# Side-chain swaps in a nanobody against a MerR family regulator

The target is a MerR family transcriptional regulator from Bacillaceae, possibly a single domain of the full protein.

Target sequence: MYTVHEVAKLAHTTVKTLHHYHKIGLLIPEQTTEASYRLYGKKDLERLQQSLFYKELDFPLKEIKKLLDREIDREDTLIQQKYLLEQKVERFKELIKTINSSIKNAKEGVDLDIKTMFKGFETEDEWQEALKDQNEHLKKQ

The site spans several helices and their connecting loops, where hydrophobic side chains lie among many acidic ones. The binder is a nanobody, with three binding loops, CDR1 to CDR3.

Starting binder sequence: QVQLVESGGGLVQAGGSLRLSCAASGFTFSIFIMYWYRQAPGKEREWVAAIGLSGRSTEYADSVKGRFTISRDNAKNTVYLQMNSLKPEDTAVYYCYVINRGGYWGQGTQVTVSA

Computed backbone of the complex, before any changes:
């Protein structure tokens, strides 16, 4: 069992954040002592970890709570979170390519390619469709 | 674009059965958890069932446990809800649902259970 201070240190967050998660029902400690101290178990740490992964994916806290309240299999949830994080990595790689092209234009006067100037800023739906097509192409190779 | 299309609803007598289908497109179906919800007239939309990626892990609302079975066919991008021993209380619009960087709902299929 872990105290709220130990959990805050382990998860690189604050006691205030963990109290907020308790208040909104996102992370409810396994036990509360007679003195009202919060004690967190292994299942609470697993739920906190998955909450933090969804936060990195820019999910609102209310949506995270809904997803985790209906979690049926931790492995499946982690696989889904991994896939979504991998998509986010690919988007950042495209943004870096776009920035590099703009740096070259700014530094060397190479002509600006307006058709690719905004590559990487596609909407989430557009990004998911583009990544799906790329993944299907790679499978055929 | 994510699309979910439910079918298989209808009118059935209490004690009867229906099988709902939800055809999915616009995302990689096999790596997403799929859900069924329902909404009765004048009530909030409520969760009914969920199914994991391979179809082995399932969970159900207490009100439907033992009567409803969720399943999926990843080759057909389809999730199913087999509804047995139907009760008038099961009368609702049934929706399939997926979370893919945002919540996506189907248009729903009406299930009506007569006494």
């Amino acid at each position: 069992m872990y105290t709220v201070h130990e959990v805050a240190k382990l998860a690189h967050t604050t006691v205030k954040t963990l109290h907020h998660y308790h208040k909104i029902g996102l992370l409810i400690p396994e036990q509360t002592t007679e003195a009202s101290y919060r004690l967190y178990g292994k299942k609470d740490l697993e739920r906190l970890q998955q909450s933090l992964f969804y936060k990195e994916l820019d999910f609102p806290l209310k949506e995270i709570k809904k997803l985790l309240d209906r979690e049926i299999d931790r492995e499946d949830t982690l696989i889904q979170q991994k896939y979504l994080l991998e998509q986010k990595v690919e988007r950042f790689k495209e943004l870096i390519k776009t920035i590099n092209s703009s740096i070259k234009n700014a530094k060397e006067g190479v002509d600006l390619d307006i058709k690719t100037m905004f590559k990487g800023f596609e909407t989430e739906d557009e990004w998911q469709e583009a990544l799906k097509d790329q993944n299907e192409h790679l499978k055929k190779q | 674009q994510v699309q979910l299309v439910e079918s298989g609803g209808g009118l059935v007598q209490a004690g009867g059965s229906l099988r709902l289908s939800c055809a999915a497109s616009g995302f990689t179906f096999s790596i997403f958890i799929m859900y069924w919800y329902r909404q009765a007239p004048g009530k909030e939309r409520e969760w009914v069932a969920a199914i994991g990626l391979s179809g082995r892990s399932t969970e159900y609302a207490d009100s439907v446990k033992g009567r409803f079975t969720i399943s999926r066919d990843n080759a057909k991008n389809t999730v199913y809800l087999q509804m047995n021993s139907l009760k008038p209380e099961d009368t609702a619009v049934y929706y399939c649902y997926v979370i893919n960087r945002g919540g996506y709902w189907g248009q729903g299929t009406q299930v009506t259970v007569s006494a």

All structures and binding effects described here are inferred by computation, not observed in experiments. Numbering is sequential along each chain rather than by an antibody scheme. Each step swaps binder residues in the current lead, the best design so far, and is judged against it.

## CDR2 and CDR1 along the target's Arg70–Tyr83 stretch

Step 1 makes Ile51Leu + Gly52Thr in CDR2. Both original residues graze target Ile72, and Gly52 also grazes target Asp76. The pair is predicted to be strongly deleterious. No reliable binding arrangement emerges, possibly because threonine needs more room or a different backbone shape than glycine, although the swaps are not separated.

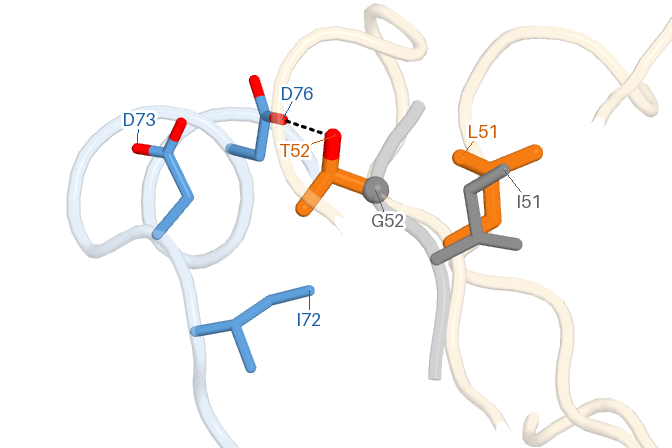
Ile51Leu + Gly52Thr, with old side chains in gray, new ones in orange and target Ile72, Asp73 and Asp76 in blue. Only one of the repeated predictions is pictured each time, with dashes for its possible hydrogen bonds; a bond that most other predictions lack is treated as absent in the text.

Step 2 tests Leu53His + Ser57Gly, also in CDR2. Leu53 rests against target Asp76 and Ile79, its backbone hydrogen-bonded to the aspartate, while Ser57 contacts target Ile72 and hydrogen-bonds to target Asp73. The result is a large predicted loss. The complex cannot be modelled with confidence, perhaps because a hydrophobic contact and a hydrogen bond are disturbed together.

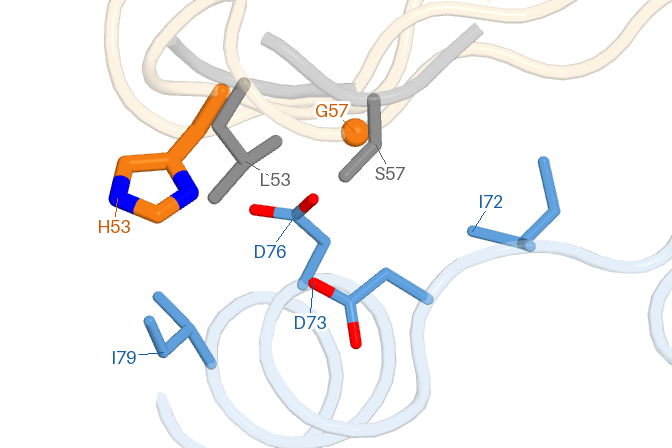
Leu53His + Ser57Gly beside target Ile72, Asp73, Asp76 and Ile79.

Step 3 introduces Tyr35Lys in CDR1, where tyrosine lightly brushes target Leu67 and Arg70. The swap is expected to reduce affinity. The binder's placement becomes uncertain; a positive charge probably fits poorly between a leucine and an arginine.

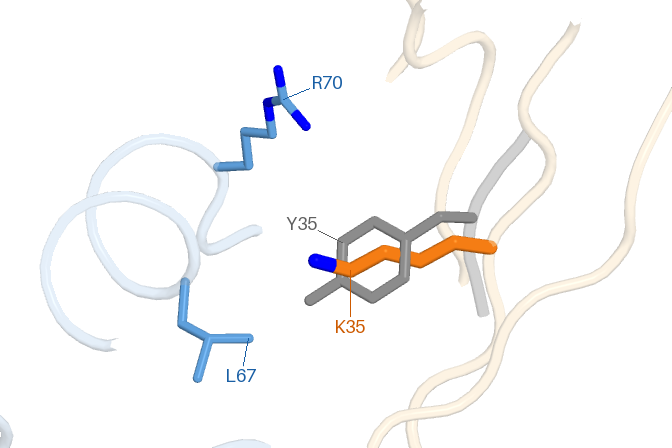
Tyr35Lys with target Leu67 and Arg70.

Step 4 combines Ile31Arg + Glu59Asp. Ile31 in CDR1 lies against target Tyr83, and Glu59 in CDR2 against target Ile72. The predicted effect is positive, and this variant becomes the current lead. Arg31 keeps the tyrosine contact, while Asp59 hydrogen-bonds to the backbone of target Glu71 despite their like charges. Binder Ser57 gains a bond to the backbone of target Asp73, and binder Ile33 gains packing with target Ile72 and Gln80. A closer fit along this loop may explain the gain, but neither swap can be credited alone.

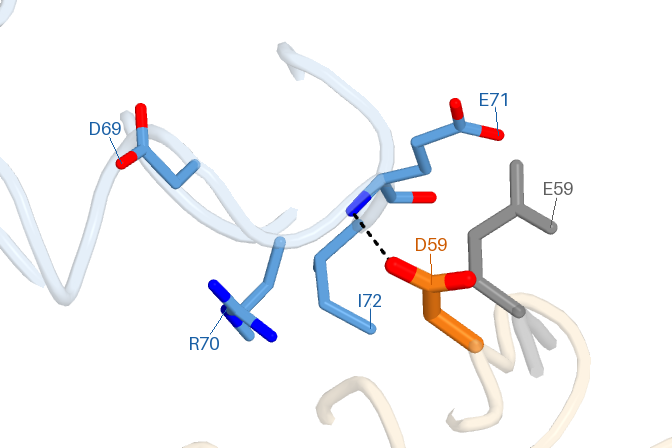
Glu59Asp beside target Asp69, Arg70, Glu71 and Ile72.

Step 5 makes Ser30Thr + Leu53Pro. Ser30 in CDR1 has no stable target contact, whereas Leu53 meets target Asp76 and Ile79. Together the swaps are predicted to be harmful. Thr30 finds no partner, and Pro53 touches only the aspartate, losing the backbone hydrogen bond, as expected of a residue without an amide hydrogen. Binder Ile33 also loses its backbone bond to target Gln80. New links from binder Ser54 and Arg56 to target Asp76 and Glu75, respectively, apparently do not compensate.

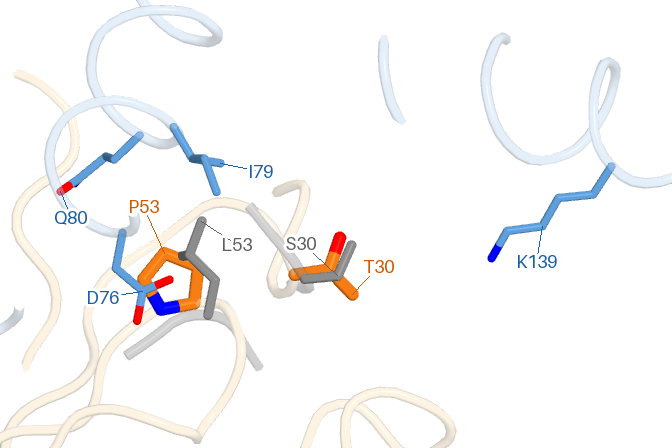
Ser30Thr + Leu53Pro with target Asp76, Ile79, Gln80 and Lys139.

Step 6 applies Gly52Pro alone, at the glycine that skims target Ile72 and Asp76. It is expected to reduce affinity sharply. No dependable bound structure results, suggesting that CDR2 needs glycine's small size or backbone freedom here.

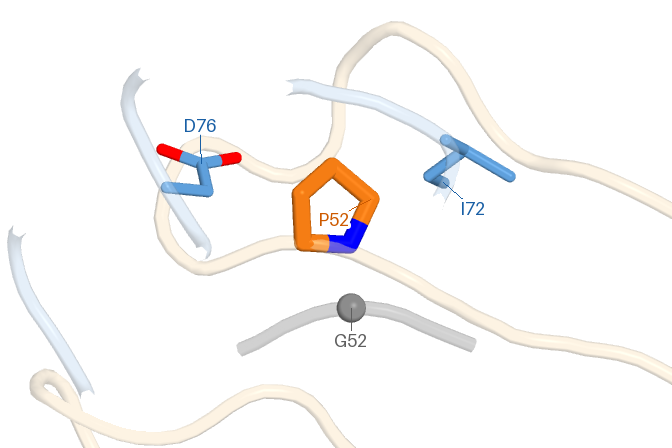
Gly52Pro near target Ile72 and Asp76.

## Binder positions 57 and 59, with contacts from CDR1 and CDR3

Step 7 pairs Ser57Gly + Arg101Tyr. Ser57 touches target Ile72 and bonds to the backbone of target Asp73; Arg101 in CDR3 forms salt bridges with target Asp58 and Glu124. The predicted effect is negative. Tyr101 contacts target Leu57, Leu84 and Glu124 and bonds to the Leu84 backbone, but the salt bridges are gone and Gly57 hardly reaches the target. Either loss could be responsible.

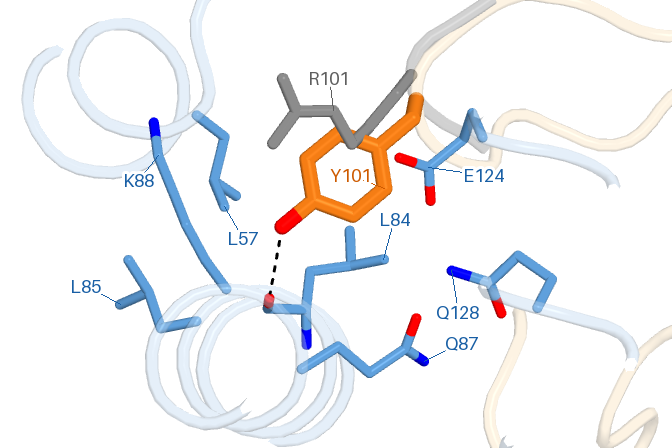
Arg101Tyr among target Leu57, Leu84, Lys88 and Glu124.

Step 8 tests Phe32Pro + Asp59Glu. Phe32 in CDR1 sits against target Tyr83 and Leu84, and Asp59 bonds to the backbone of target Glu71. A large predicted loss follows, with no well-defined complex. Since the starting design accommodates Glu59, replacing an aromatic contact with a constraining proline is the likelier cause.

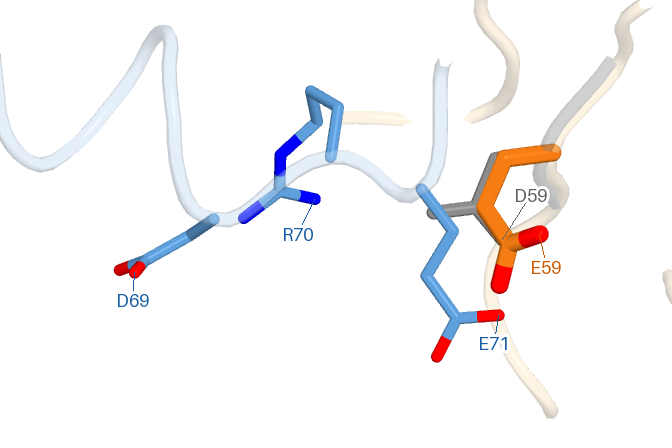
Asp59Glu, with the variant overlaid on the earlier design's pose, near target Asp69, Arg70 and Glu71.

Step 9 makes Ser57Arg, replacing the serine that contacts target Ile72 and Asp73. The swap is predicted to be deleterious. Arg57 forms a salt bridge with the aspartate but gives up the backbone bond and the isoleucine contact, and binder Asp59 loses its bond to target Glu71. Charge pairing seems a poor substitute for a close fit to this loop.

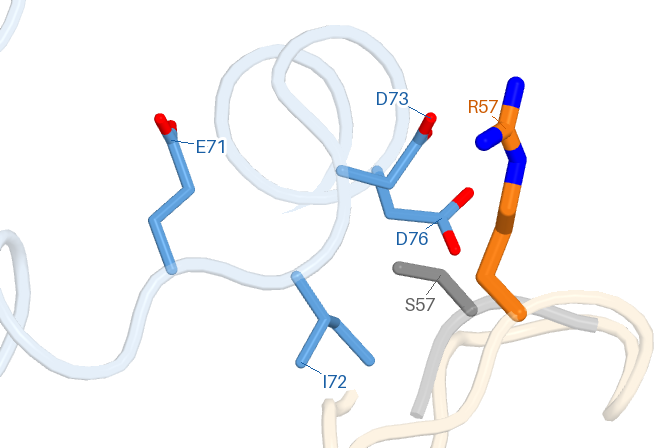
Ser57Arg beside target Glu71, Ile72, Asp73 and Asp76.

Step 10 applies Ser57Asp + Asp59Ser to the residues that bond to the target backbone at Asp73 and Glu71, respectively. The pair is expected to reduce affinity. Asp57 keeps its bond, and Ser59 bonds to the backbone of target Arg70 instead. However, the new carboxylate sits near target Asp73 and Asp76, making repulsion a plausible contributor.

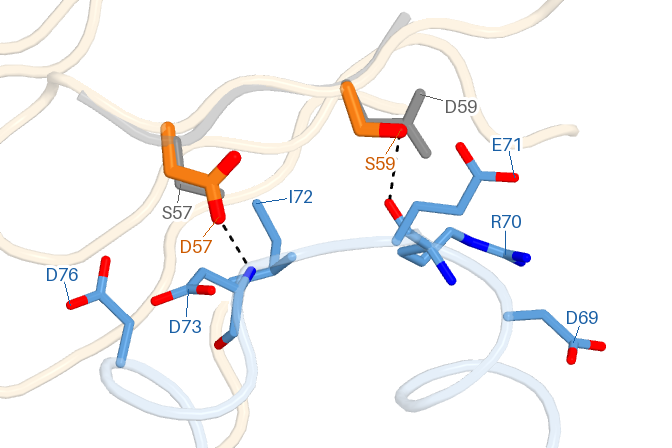
Ser57Asp + Asp59Ser along target Arg70, Glu71, Ile72, Asp73 and Asp76.

Step 11 introduces Ile33Tyr + Thr58Asn. Ile33 in CDR1 contacts target Ile72 and Gln80, while Thr58 in CDR2 only brushes target Glu71 and Ile72. The change is predicted to be neutral and is not carried forward. The binder shifts, and Tyr33 hydrogen-bonds to target Thr77 and the backbone of target Asp73, while binder Ser57 loses its own bond to that backbone. Gains and losses appear to cancel.

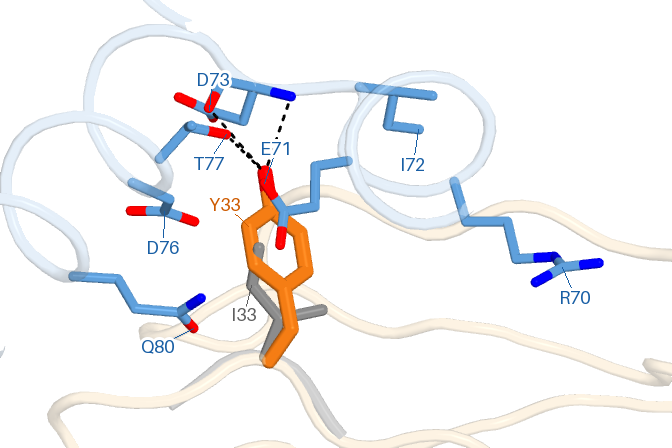
Ile33Tyr, with the old binder overlaid on the new pose, among target Glu71, Ile72, Asp73, Asp76, Thr77 and Gln80.

## CDR3 near target Phe59, and the neighboring CDR1 and CDR2 contacts

Step 12 combines Tyr35Phe + Arg101Phe. Tyr35 leans on target Arg70, and Arg101 pairs with target Asp58 and Glu124. The combination is predicted to be beneficial and becomes the current lead. Phe35 adds contact with target Leu67, and Phe101 lies among target Leu57, Phe59, Leu84, Glu124 and Asp125. The backbone bond to target Gln80 passes from binder Ile33 to Arg31. Added hydrophobic packing may outweigh the lost salt bridges, though each swap's share is unknown.

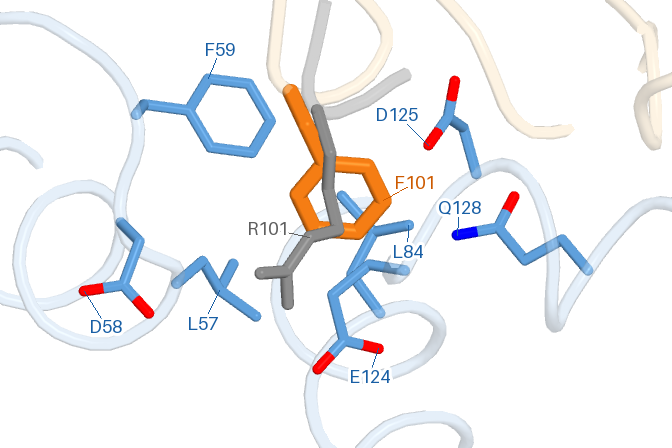
Arg101Phe among target Leu57, Asp58, Phe59, Leu84, Glu124 and Asp125.

Step 13 makes Gly52Tyr + Phe101Met, changing the glycine near target Ile72 and Asp76 and the ring beside target Leu57, Phe59 and Leu84. The predicted effect is strongly negative. The binder cannot be placed reliably. Crowding at position 52 would fit the earlier threonine and proline results, but methionine may also contribute.

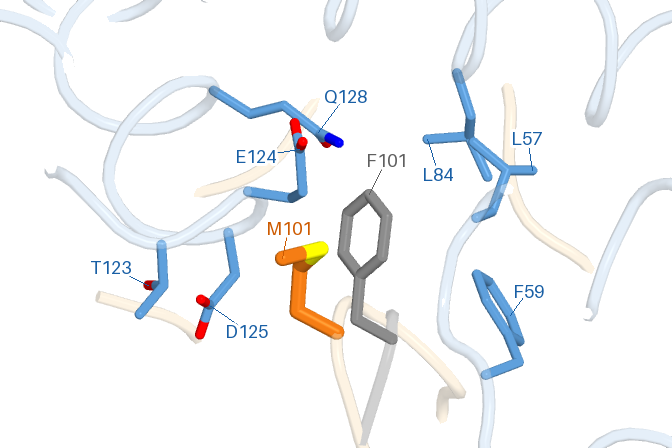
Phe101Met, with the variant overlaid on the earlier design's pose, near target Leu57, Phe59, Leu84 and Glu124.

Step 14 tests Ile33Arg + Tyr97Asn. Ile33 now touches target Leu67 and Ile72, and Tyr97 in CDR3 hydrogen-bonds to target Glu63 and Lys66. The pair is predicted to be very harmful, leaving no trustworthy model of the complex. Arginine brings charge to a hydrophobic contact, and asparagine is probably too short to reach tyrosine's partners.

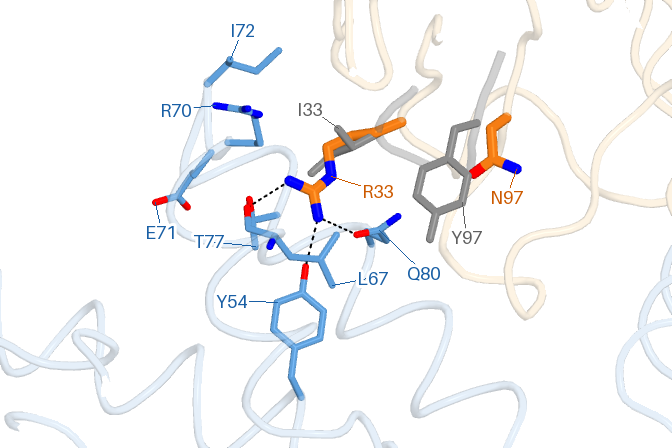
Ile33Arg + Tyr97Asn with target Tyr54, Leu67, Arg70, Ile72 and Gln80.

Step 15 applies Ser57Val. In the current lead, this serine touches target Ile72 and Asp73 and bonds to the target backbone at Glu71 and Asp73. The swap is expected to reduce affinity greatly. Valine keeps the packing but neither hydrogen bond, which points to the importance of the hydroxyl.

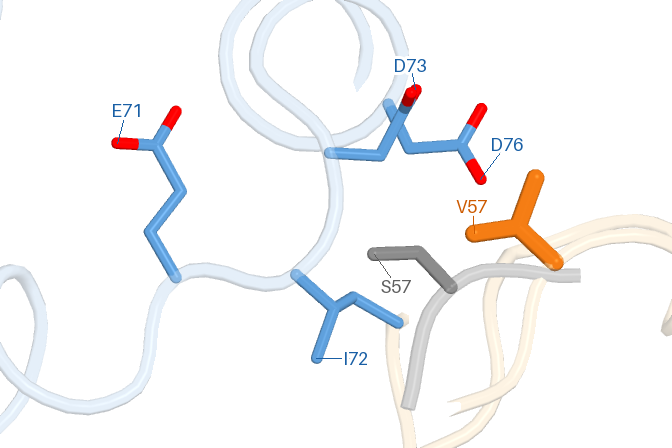
Ser57Val beside target Glu71, Ile72, Asp73 and Asp76.

Step 16 tries Ser57Ile at the same serine, with the same initial contacts. The predicted loss is again large. Isoleucine likewise packs without hydrogen bonding, and binder Asp59 loses its bond to target Glu71. Extra hydrophobic bulk apparently cannot replace a small polar group here.

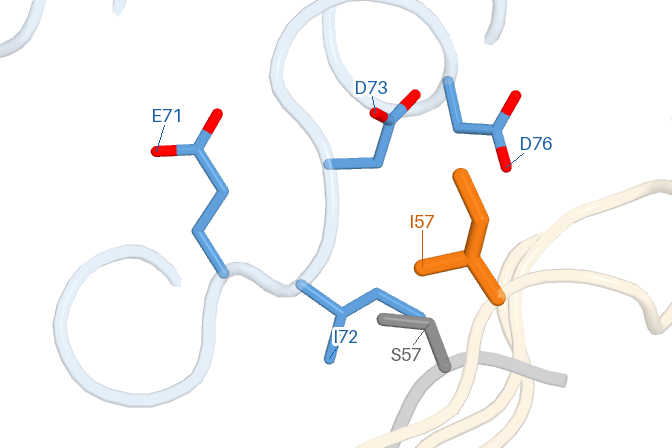
Ser57Ile beside target Glu71, Ile72, Asp73 and Asp76.

Step 17 makes Phe101Asn, replacing the ring that contacts target Leu57, Phe59, Leu84, Glu124 and Asp125. The swap is expected to enhance affinity and is kept. Asn101 still touches target Phe59 and hydrogen-bonds to the target backbone at Leu57 and Asp58. Satisfying these backbone groups seems worth more than the ring's broader packing.

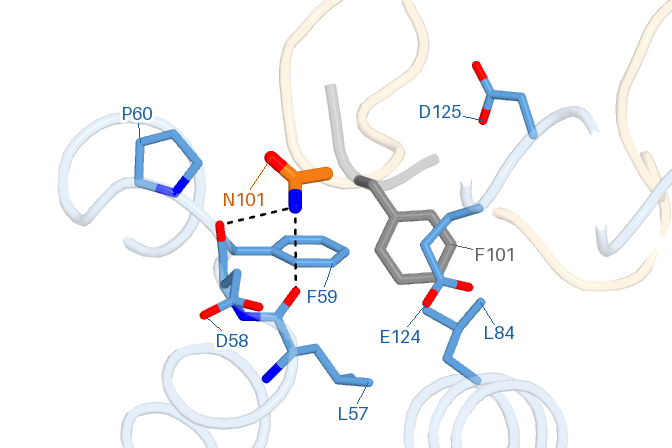
Phe101Asn with target Leu57, Asp58, Phe59, Leu84, Glu124 and Asp125.

## The whole interface

The best design overall comes from step 17. It carries Ile31Arg + Tyr35Phe + Glu59Asp + Arg101Asn and shows a large predicted gain over the start, with a confidently modelled interface.

Final binder sequence: QVQLVESGGGLVQAGGSLRLSCAASGFTFSRFIMFWYRQAPGKEREWVAAIGLSGRSTDYADSVKGRFTISRDNAKNTVYLQMNSLKPEDTAVYYCYVINNGGYWGQGTQVTVSA

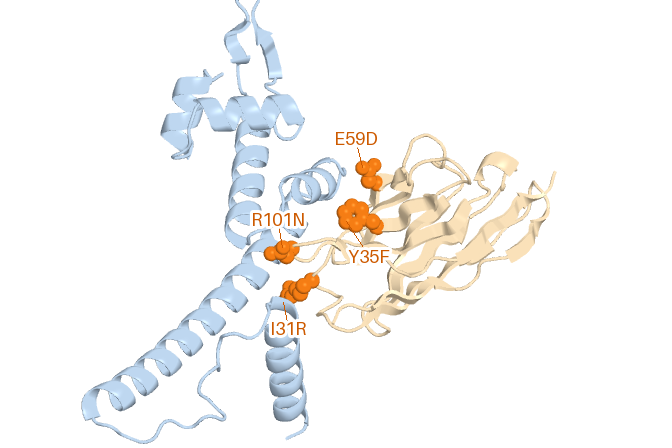
The final complex, with the target in pale blue, the binder in pale orange and side chains that differ from the start as orange spheres.

The predictions favor short polar side chains that hydrogen-bond to the target's loop backbones: binder Ser57 to target Asp73, binder Asp59 to target Glu71, and binder Asn101 to target Leu57 and Asp58. Single swaps support the choices at 57 and 101, whereas Arg31, Phe35 and Asp59 enter only in pairs.

Around these bonds, the models favor hydrophobic packing. Binder Phe32, Ile33, Phe35, Leu53 and Ile99 together cover target Phe59, Leu67, Ile72, Ile79 and Leu84. Binder Arg31 lies against target Tyr83, and binder Tyr97 supplies hydrogen bonds to target Glu63 and Lys66.

On the binder, the predictions argue against replacing Gly52, placing lysine at 35, or putting arginine or a branched hydrophobic residue at 57. Paired swaps also cast doubt on proline at 32 or 53, glycine or aspartate at 57, and arginine at 33 with asparagine at 97. Although the site is acidic, a close fit to its backbone appears to matter more for predicted affinity than salt bridges do.